Recognition of a Pseudomonas ANTAR domain-containing protein by an antibody Fv

The starting design was an antibody Fv set against a helical surface of an ANTAR domain-containing protein from Pseudomonas. All structures were predicted, and every binding outcome was inferred from them rather than measured.

Target: MEMGSPEQNLRRDLRGLAADLKWSGVELVRIAERLSQAGNEPDAQALYRMIKMFQIEEAKVSSIVEDVAAGRIIHAAPLSA

Starting design: VH: QVQLQESGPGLVKPSETLSLTCTVSGFSASKYAVHWVRQAPGKGLEWLGVISVGGETAYNTPFTSRLTISVDTSKNQFSLKLSSVTAADTAVYYCARRLGEVLTHWGQGTLVTVSS VL: EIVLTQSPDFQSVTPKEKVTITCRASQSVWTSLHWYQQKPDQSPKLLIKHASMLDSGIPSRFSGSGSGTDFTLTINSLEAEDAATYYCQQSDDDPLTFGQGTKLEIK

Modelled complex:
Amino acid sequence: MEMGSPEQNLRRDLRGLAADLKWSGVELVRIAERLSQAGNEPDAQALYRMIKMFQIEEAKVSSIVEDVAAGRIIHAAPLSA
Amino acid sequence: QVQLQESGPGLVKPSETLSLTCTVSGFSASKYAVHWVRQAPGKGLEWLGVISVGGETAYNTPFTSRLTISVDTSKNQFSLKLSSVTAADTAVYYCARRLGEVLTHWGQGTLVTVSS
Amino acid sequence: EIVLTQSPDFQSVTPKEKVTITCRASQSVWTSLHWYQQKPDQSPKLLIKHASMLDSGIPSRFSGSGSGTDFTLTINSLEAEDAATYYCQQSDDDPLTFGQGTKLEIK
Repeated sequence: MEMGSPEQNLRRDLRGLAADLKWSGVELVRIAERLSQAGNEPDAQALYRMIKMFQIEEAKVSSIVEDVAAGRIIHAAPLSA
Repeated sequence: QVQLQESGPGLVKPSETLSLTCTVSGFSASKYAVHWVRQAPGKGLEWLGVISVGGETAYNTPFTSRLTISVDTSKNQFSLKLSSVTAADTAVYYCARRLGEVLTHWGQGTLVTVSS
Repeated sequence: EIVLTQSPDFQSVTPKEKVTITCRASQSVWTSLHWYQQKPDQSPKLLIKHASMLDSGIPSRFSGSGSGTDFTLTINSLEAEDAATYYCQQSDDDPLTFGQGTKLEIK
């Protein structure tokens, strides 16, 4: 049962984002492999650079998920502009 | 039909420079990264370095002061020079072409023995 | 530098049995972990790329799994020709590194 606290909601949303980055990176590897097999190595290498960016951002998001879980980051109410 | 073949002297004296050539066919040396990997007798694989498209090199840390990897695109040849060799540098030396992120095609390897 | 540790170092196996070889990375390499087979007096041969993608021409008895730090190579029904040394290799960060190898012999 999920209580829906602000911190629980934030953690869930960030986990979803990390999963999206990971899944997208996996699919991009498949595309890059097809490009290489078809002889289009320049585009494959460009995709591998993008895939590395996805991996780096996924790792950053996963670290933030851990910080929210540990209470080092909280979801504060927005201040009035 | 992608082929790589290492060549060079099989015996090198200590303190001298080990010099190898990797002659490639079935692809242009200007279009693909080539890696060098060695294997001491009875031991595992050790990555030495890479020369990337455009000529940029990266070397494994223990070799940064002794290793030079280069390419001559007009001859379709890659070269490796390892200076100040000792018996610890005795190994089979491989060149390998990278496709994507993997080493798909390897030469047959050439044994280099460092001995007086 | 990313250290890859394989287990076991050596395994004597009976044909048709299932064989499992593991590779543990000292830090996450995501899915940039590849497997090579090396038979005596031969060059390494690519088997599996990106943790689980079988290279063209490799028999389906070979499979790979894992991501992050823990990876597995599986041979589901060992053939006599599979006697070789197996290496994992990561391409996530320079320098590229190999595991120390796992030697499989046939009983």

Residues are numbered sequentially along each chain. VL Trp30 lay across target Lys22, Gly25, Val26, Val29, Ile51 and Gln55. Target Glu33 formed a salt bridge with VL Lys49 and rested against VL Met53, while VL His50 touched target Val29 and hydrogen-bonded to Glu33 and Tyr48. VL Asp92 held target Lys52 by a salt bridge and a backbone hydrogen bond. VH Tyr32, Leu99 and Glu101 met target Glu41, Ser36 and Tyr48, respectively, and the backbone of VH Gly100 hydrogen-bonded to target Glu41 and Gln45. Each step was judged against the reference, the best design up to that point.

1. The predicted outcome for VL Trp30 to Phe, compared with the starting design, was a large loss. The indole in CDR-L1 had covered a broad, largely nonpolar patch, and with the smaller ring the Fv could not be placed reliably. In this setting the interface probably depended on that coverage.

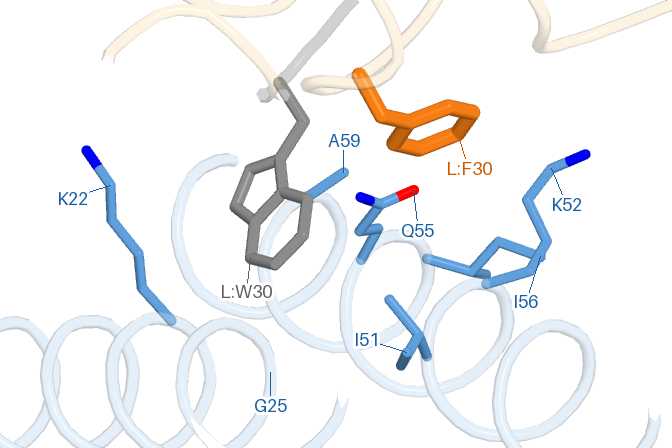
VL Trp30 (gray) to Phe (orange), with target residues including Gly25, Ile51 and Gln55 in blue. Throughout, dashed lines are the polar contacts of just the one model drawn; the discussion ignores those that don't recur across predictions.

2. VL Trp30 to Leu seemed to hurt modelled binding severely. Leucine kept the hydrophobic character but offered no flat face to lay over target Gly25 and its neighbours, which may explain why no dependable binding mode emerged.

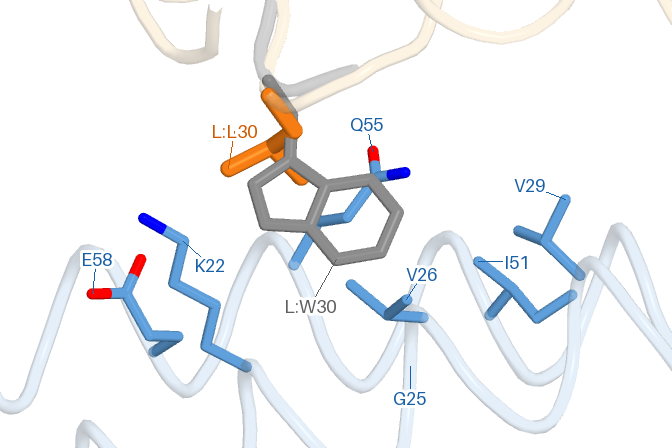
VL Trp30 to Leu, overlaid on the earlier pose near target Gly25, Val26 and Val29.

3. With VL Trp30 changed to Gly, the Fv was predicted to bind far more loosely. No side chain remained to cover target Val26, Val29 and Ile51, and the arrangement of the complex became uncertain. The starting design stayed the reference.

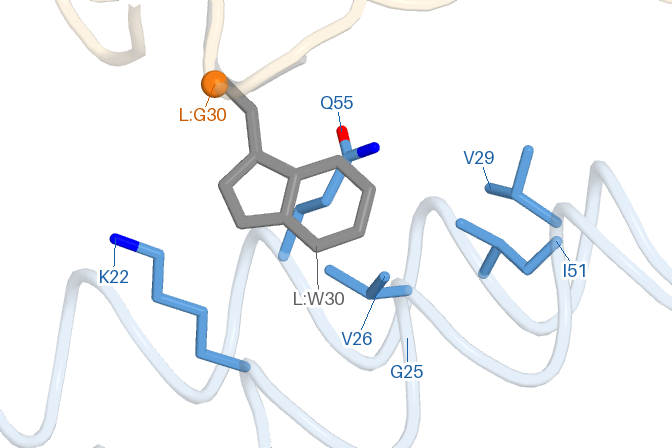
VL Trp30 to Gly, overlaid on the earlier pose near target Val26, Val29 and Ile51.

4. Modelling suggested that VL Asp92 to Trp enhanced recognition. This CDR-L3 position gave up its salt bridge to target Lys52 but kept the backbone hydrogen bond, and the indole settled against Lys52, Gln55 and Ile56. VL Asp93 took over the salt bridge, and VL Trp30 gained a hydrogen bond to target Gln55. Packing was apparently added without sacrificing charge pairing, and the variant became the reference.

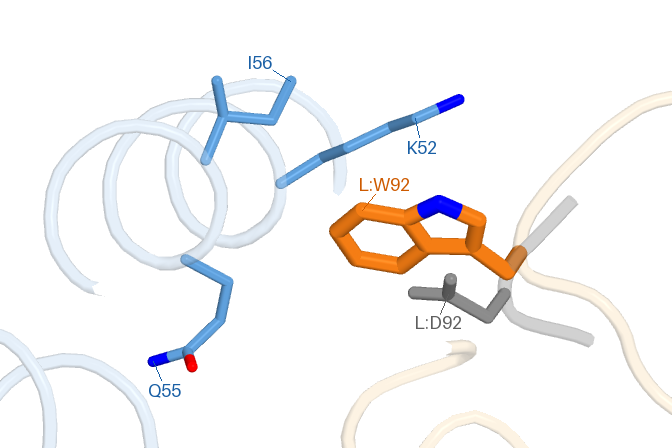
VL Asp92 to Trp, with target Lys52, Gln55 and Ile56.

5. Against the new reference, the computed outcome for VL Trp30 to Phe was about even. The ring left target Gly25, Val26, Val29 and Ile51 and lay against Gln55 and Ala59. VL Thr31 now supplied the hydrogen bond to target Gln55, and the VL Asp93 salt bridge lapsed. VL Trp92 seemed to make the smaller ring tolerable, but the substitution was not kept.

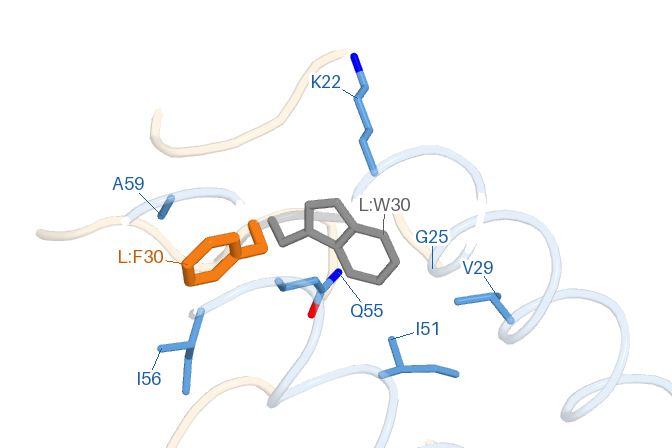
VL Trp30 to Phe, with target Val29, Ile51, Gln55 and Ala59.

6. VL Asp93 to Glu appeared neutral for predicted binding. The longer side chain only grazed target Lys52, where aspartate had formed a salt bridge, suggesting that this ion pair contributed little. Aspartate was retained.

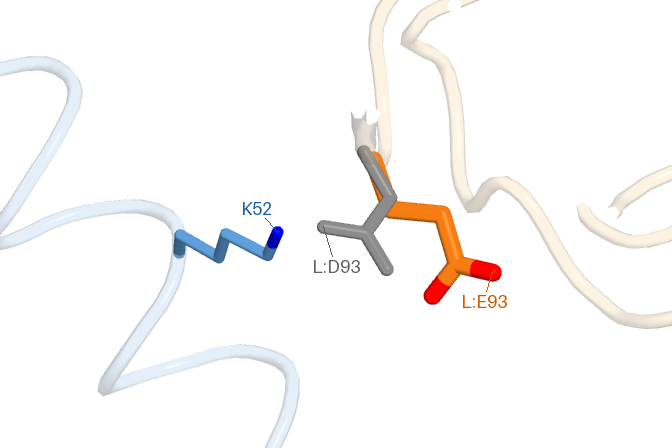
VL Asp93 to Glu, beside target Lys52.

7. Once VL Trp30 was changed to Met, the Fv was expected to bind much more loosely. No trustworthy placement was found without the indole's packing and its hydrogen bond to target Gln55. Since phenylalanine had been tolerated in the same background, the site seemed to prefer a rigid aromatic face to a flexible chain.

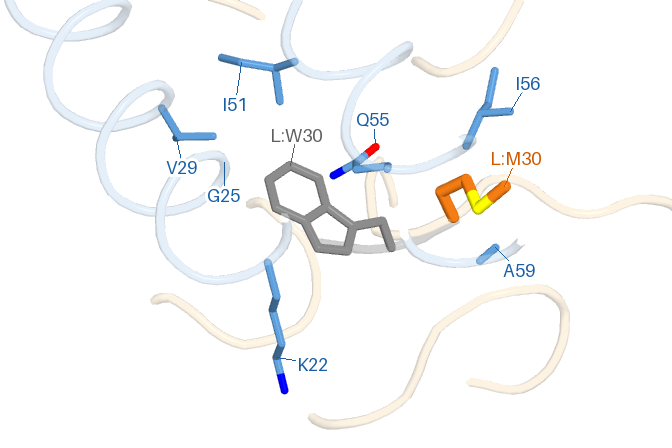
VL Trp30 to Met, with target Gly25, Val29, Ile51 and Gln55.

8. The model indicated that VL Thr31 to Ile improved recognition. Threonine had made no lasting contact with the target, and isoleucine only brushed target Val29. A nonpolar side chain plausibly suited the edge of the valine patch, though so light a contact did not fully explain the gain. This variant became the reference.

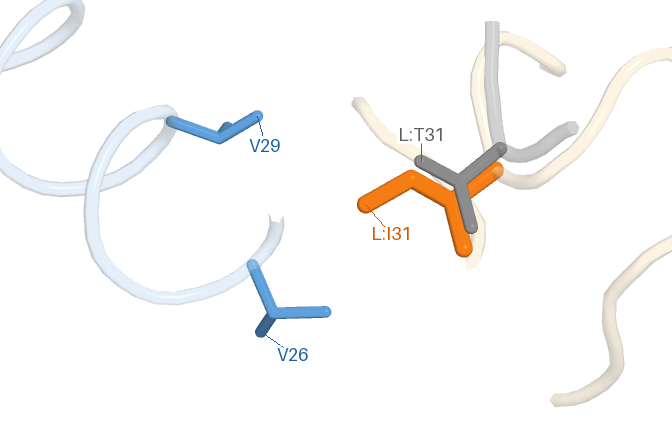
VL Thr31 to Ile, with target Val26 and Val29.

9. The predicted result for VL Met53 to Asn, relative to the reference, was a loss. This CDR-L2 residue traded packing against target Glu33 for a hydrogen bond to it. VL Trp92 recovered a lapsed contact with target Ile56, but VL His50 lost its hydrogen bond to target Tyr48. The new polar contact probably did not repay the lost packing and the disturbance nearby.

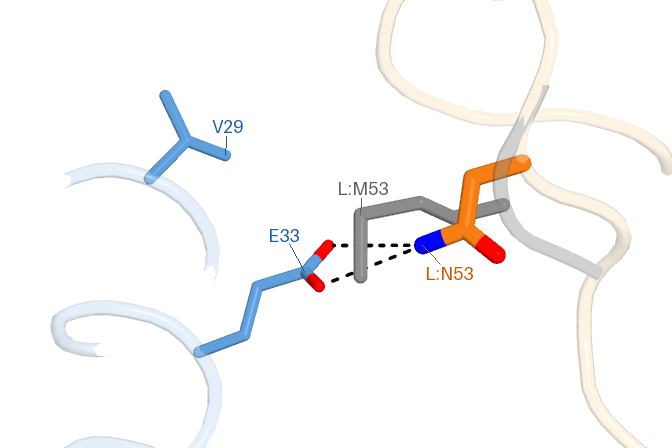
VL Met53 to Asn, with target Val29 and Glu33.

10. VL Trp92 to Ser seemed to leave modelled binding about the same. Serine kept the backbone bond to target Lys52 and replaced packing with hydrogen bonds to Lys52 and Gln55, while VL Trp30 lost its bond to target Gln55. Bulk thus appeared dispensable, and reaching Gln55 or shedding the original negative charge may have mattered more. Tryptophan stayed.

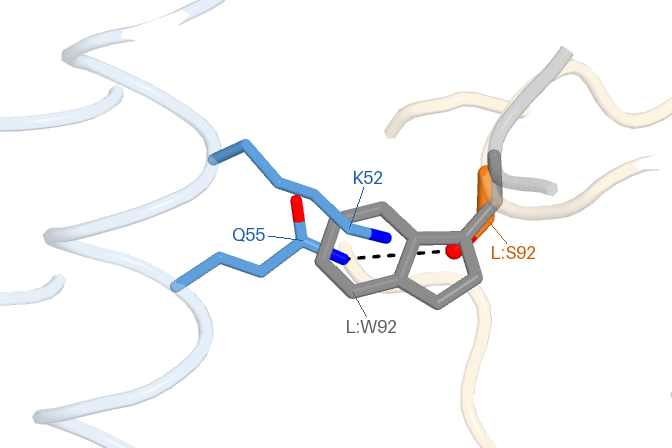
VL Trp92 to Ser, with target Lys52 and Gln55.

11. With VH Gly100 changed to Lys, the Fv was predicted to bind far more weakly. The glycine backbone in CDR-H3 had hydrogen-bonded to target Glu41 and Gln45, whereas the variant had no well-defined pose. Such a close approach probably left little room for a long side chain.

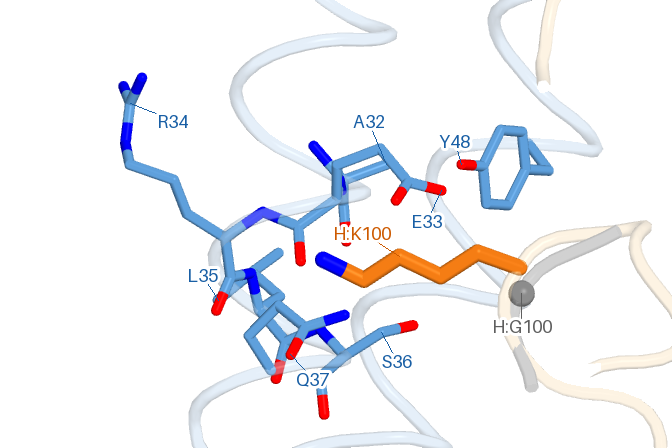
VH Gly100 to Lys, overlaid on the earlier pose near target Glu33, Ser36 and Tyr48.

12. Modelling suggested that VH Gly100 to Glu greatly hindered recognition. Again no reliable complex formed in which to trace the backbone bonds. The similar cost of opposite charges pointed to crowding, or to a loop conformation that favored glycine, more than to electrostatics.

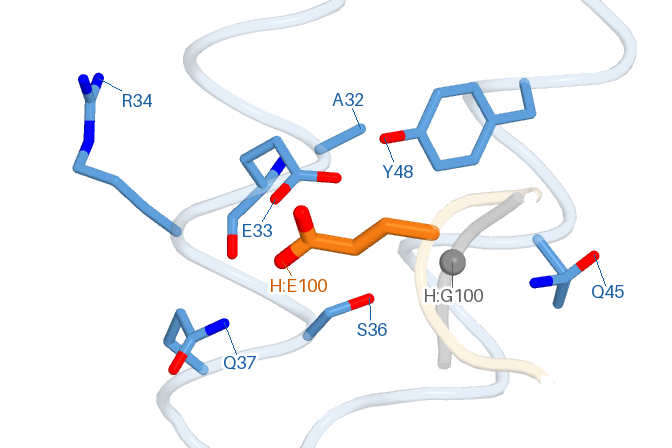
VH Gly100 to Glu, overlaid on the earlier pose near target Ser36, Gln45 and Tyr48.

13. For VL Met53 to Tyr, the computed outcome against the reference was a loss. Tyrosine lay against target Arg30 and hydrogen-bonded to it, but gave up the contact with Glu33. Together with the asparagine result, this suggested that methionine's packing was worth more than either new hydrogen bond.

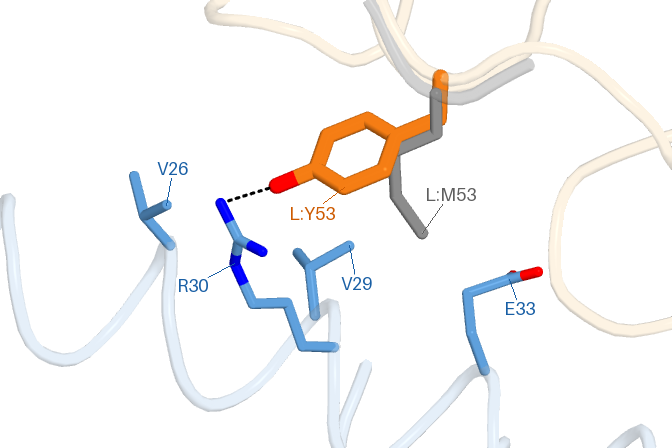
VL Met53 to Tyr, with target Arg30 and Glu33.

14. VL His50 to Phe appeared to weaken predicted binding. The phenyl ring still met target Val29, Glu33 and Tyr48, but could not reproduce the hydrogen bonds to Glu33 and Tyr48. The imidazole nitrogens therefore seemed to matter, and histidine was retained.

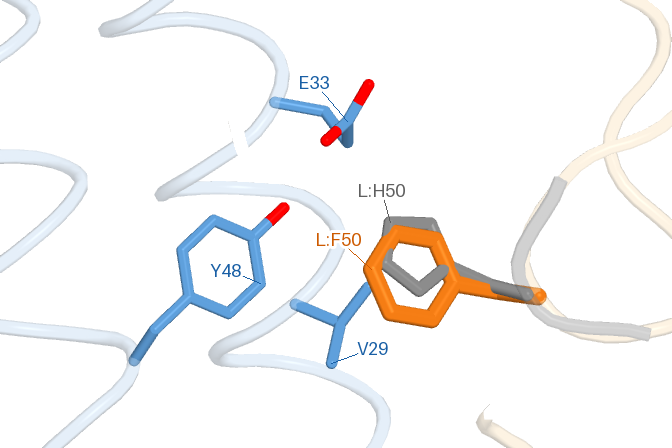
VL His50 to Phe, with target Val29, Glu33 and Tyr48.

15. Once VL Trp30 was changed to Phe in the reference carrying VL Ile31 and Trp92, the Fv was predicted to bind more tightly. The ring covered target Gly25, Val26, Ile51 and Gln55, giving up Val29 and the hydrogen bond to Gln55. VL Ile31 now packed against target Val26 and Val29, so the smaller ring seemingly let its neighbour share the patch. The substitution was kept.

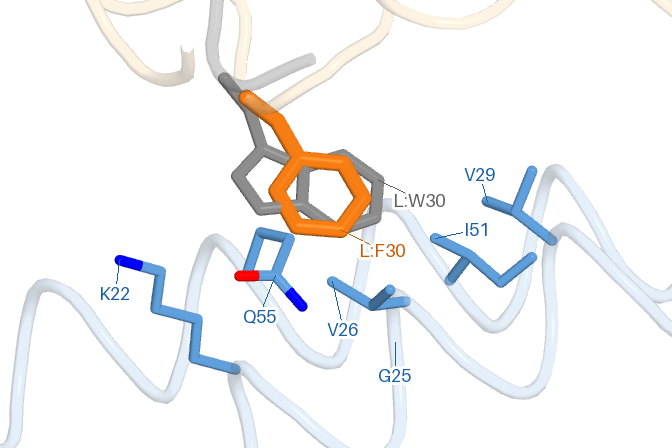
VL Trp30 to Phe, with target Gly25, Val26, Val29, Ile51 and Gln55.

The best design combined VL Trp30 to Phe, Thr31 to Ile and Asp92 to Trp. Its interface was modelled with confidence, and its predicted binding was far better than that of the starting design.

Final design: VH: QVQLQESGPGLVKPSETLSLTCTVSGFSASKYAVHWVRQAPGKGLEWLGVISVGGETAYNTPFTSRLTISVDTSKNQFSLKLSSVTAADTAVYYCARRLGEVLTHWGQGTLVTVSS VL: EIVLTQSPDFQSVTPKEKVTITCRASQSVFISLHWYQQKPDQSPKLLIKHASMLDSGIPSRFSGSGSGTDFTLTINSLEAEDAATYYCQQSWDDPLTFGQGTKLEIK

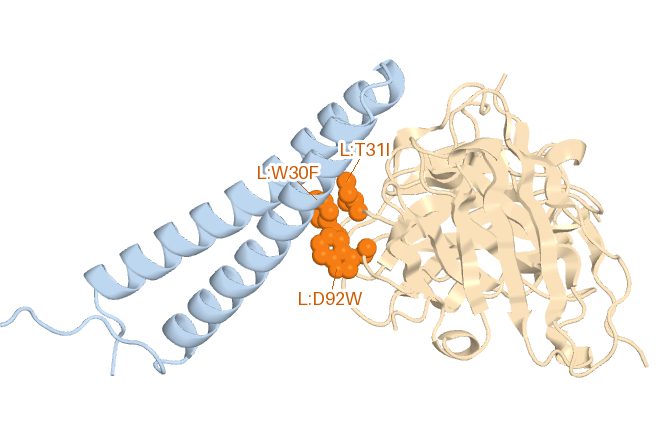
The final complex, with the target pale blue, the Fv pale orange and the substituted side chains as orange spheres.

The predictions favored an aromatic ring at VL 30 over target Gly25, Val26 and Ile51, with nonpolar isoleucine at VL 31 against the target valines. The better ring depended on its neighbours: phenylalanine was very costly at first, neutral after VL Trp92, and beneficial once VL Ile31 was also present. At VL 92 they favored an uncharged residue, large or small, that reached target Lys52 and Gln55, while VL 93 accepted either acidic side chain.

Around target Glu33 they favored hydrogen-bonding histidine at VL 50 and methionine packing at VL 53, beside the VL Lys49 salt bridge, which was never varied. Glycine was preferred at VH 100, with its backbone against target Glu41 and Gln45. They disfavored leucine, methionine or glycine at VL 30, phenylalanine at VL 50, asparagine or tyrosine at VL 53, and long charged side chains at VH 100.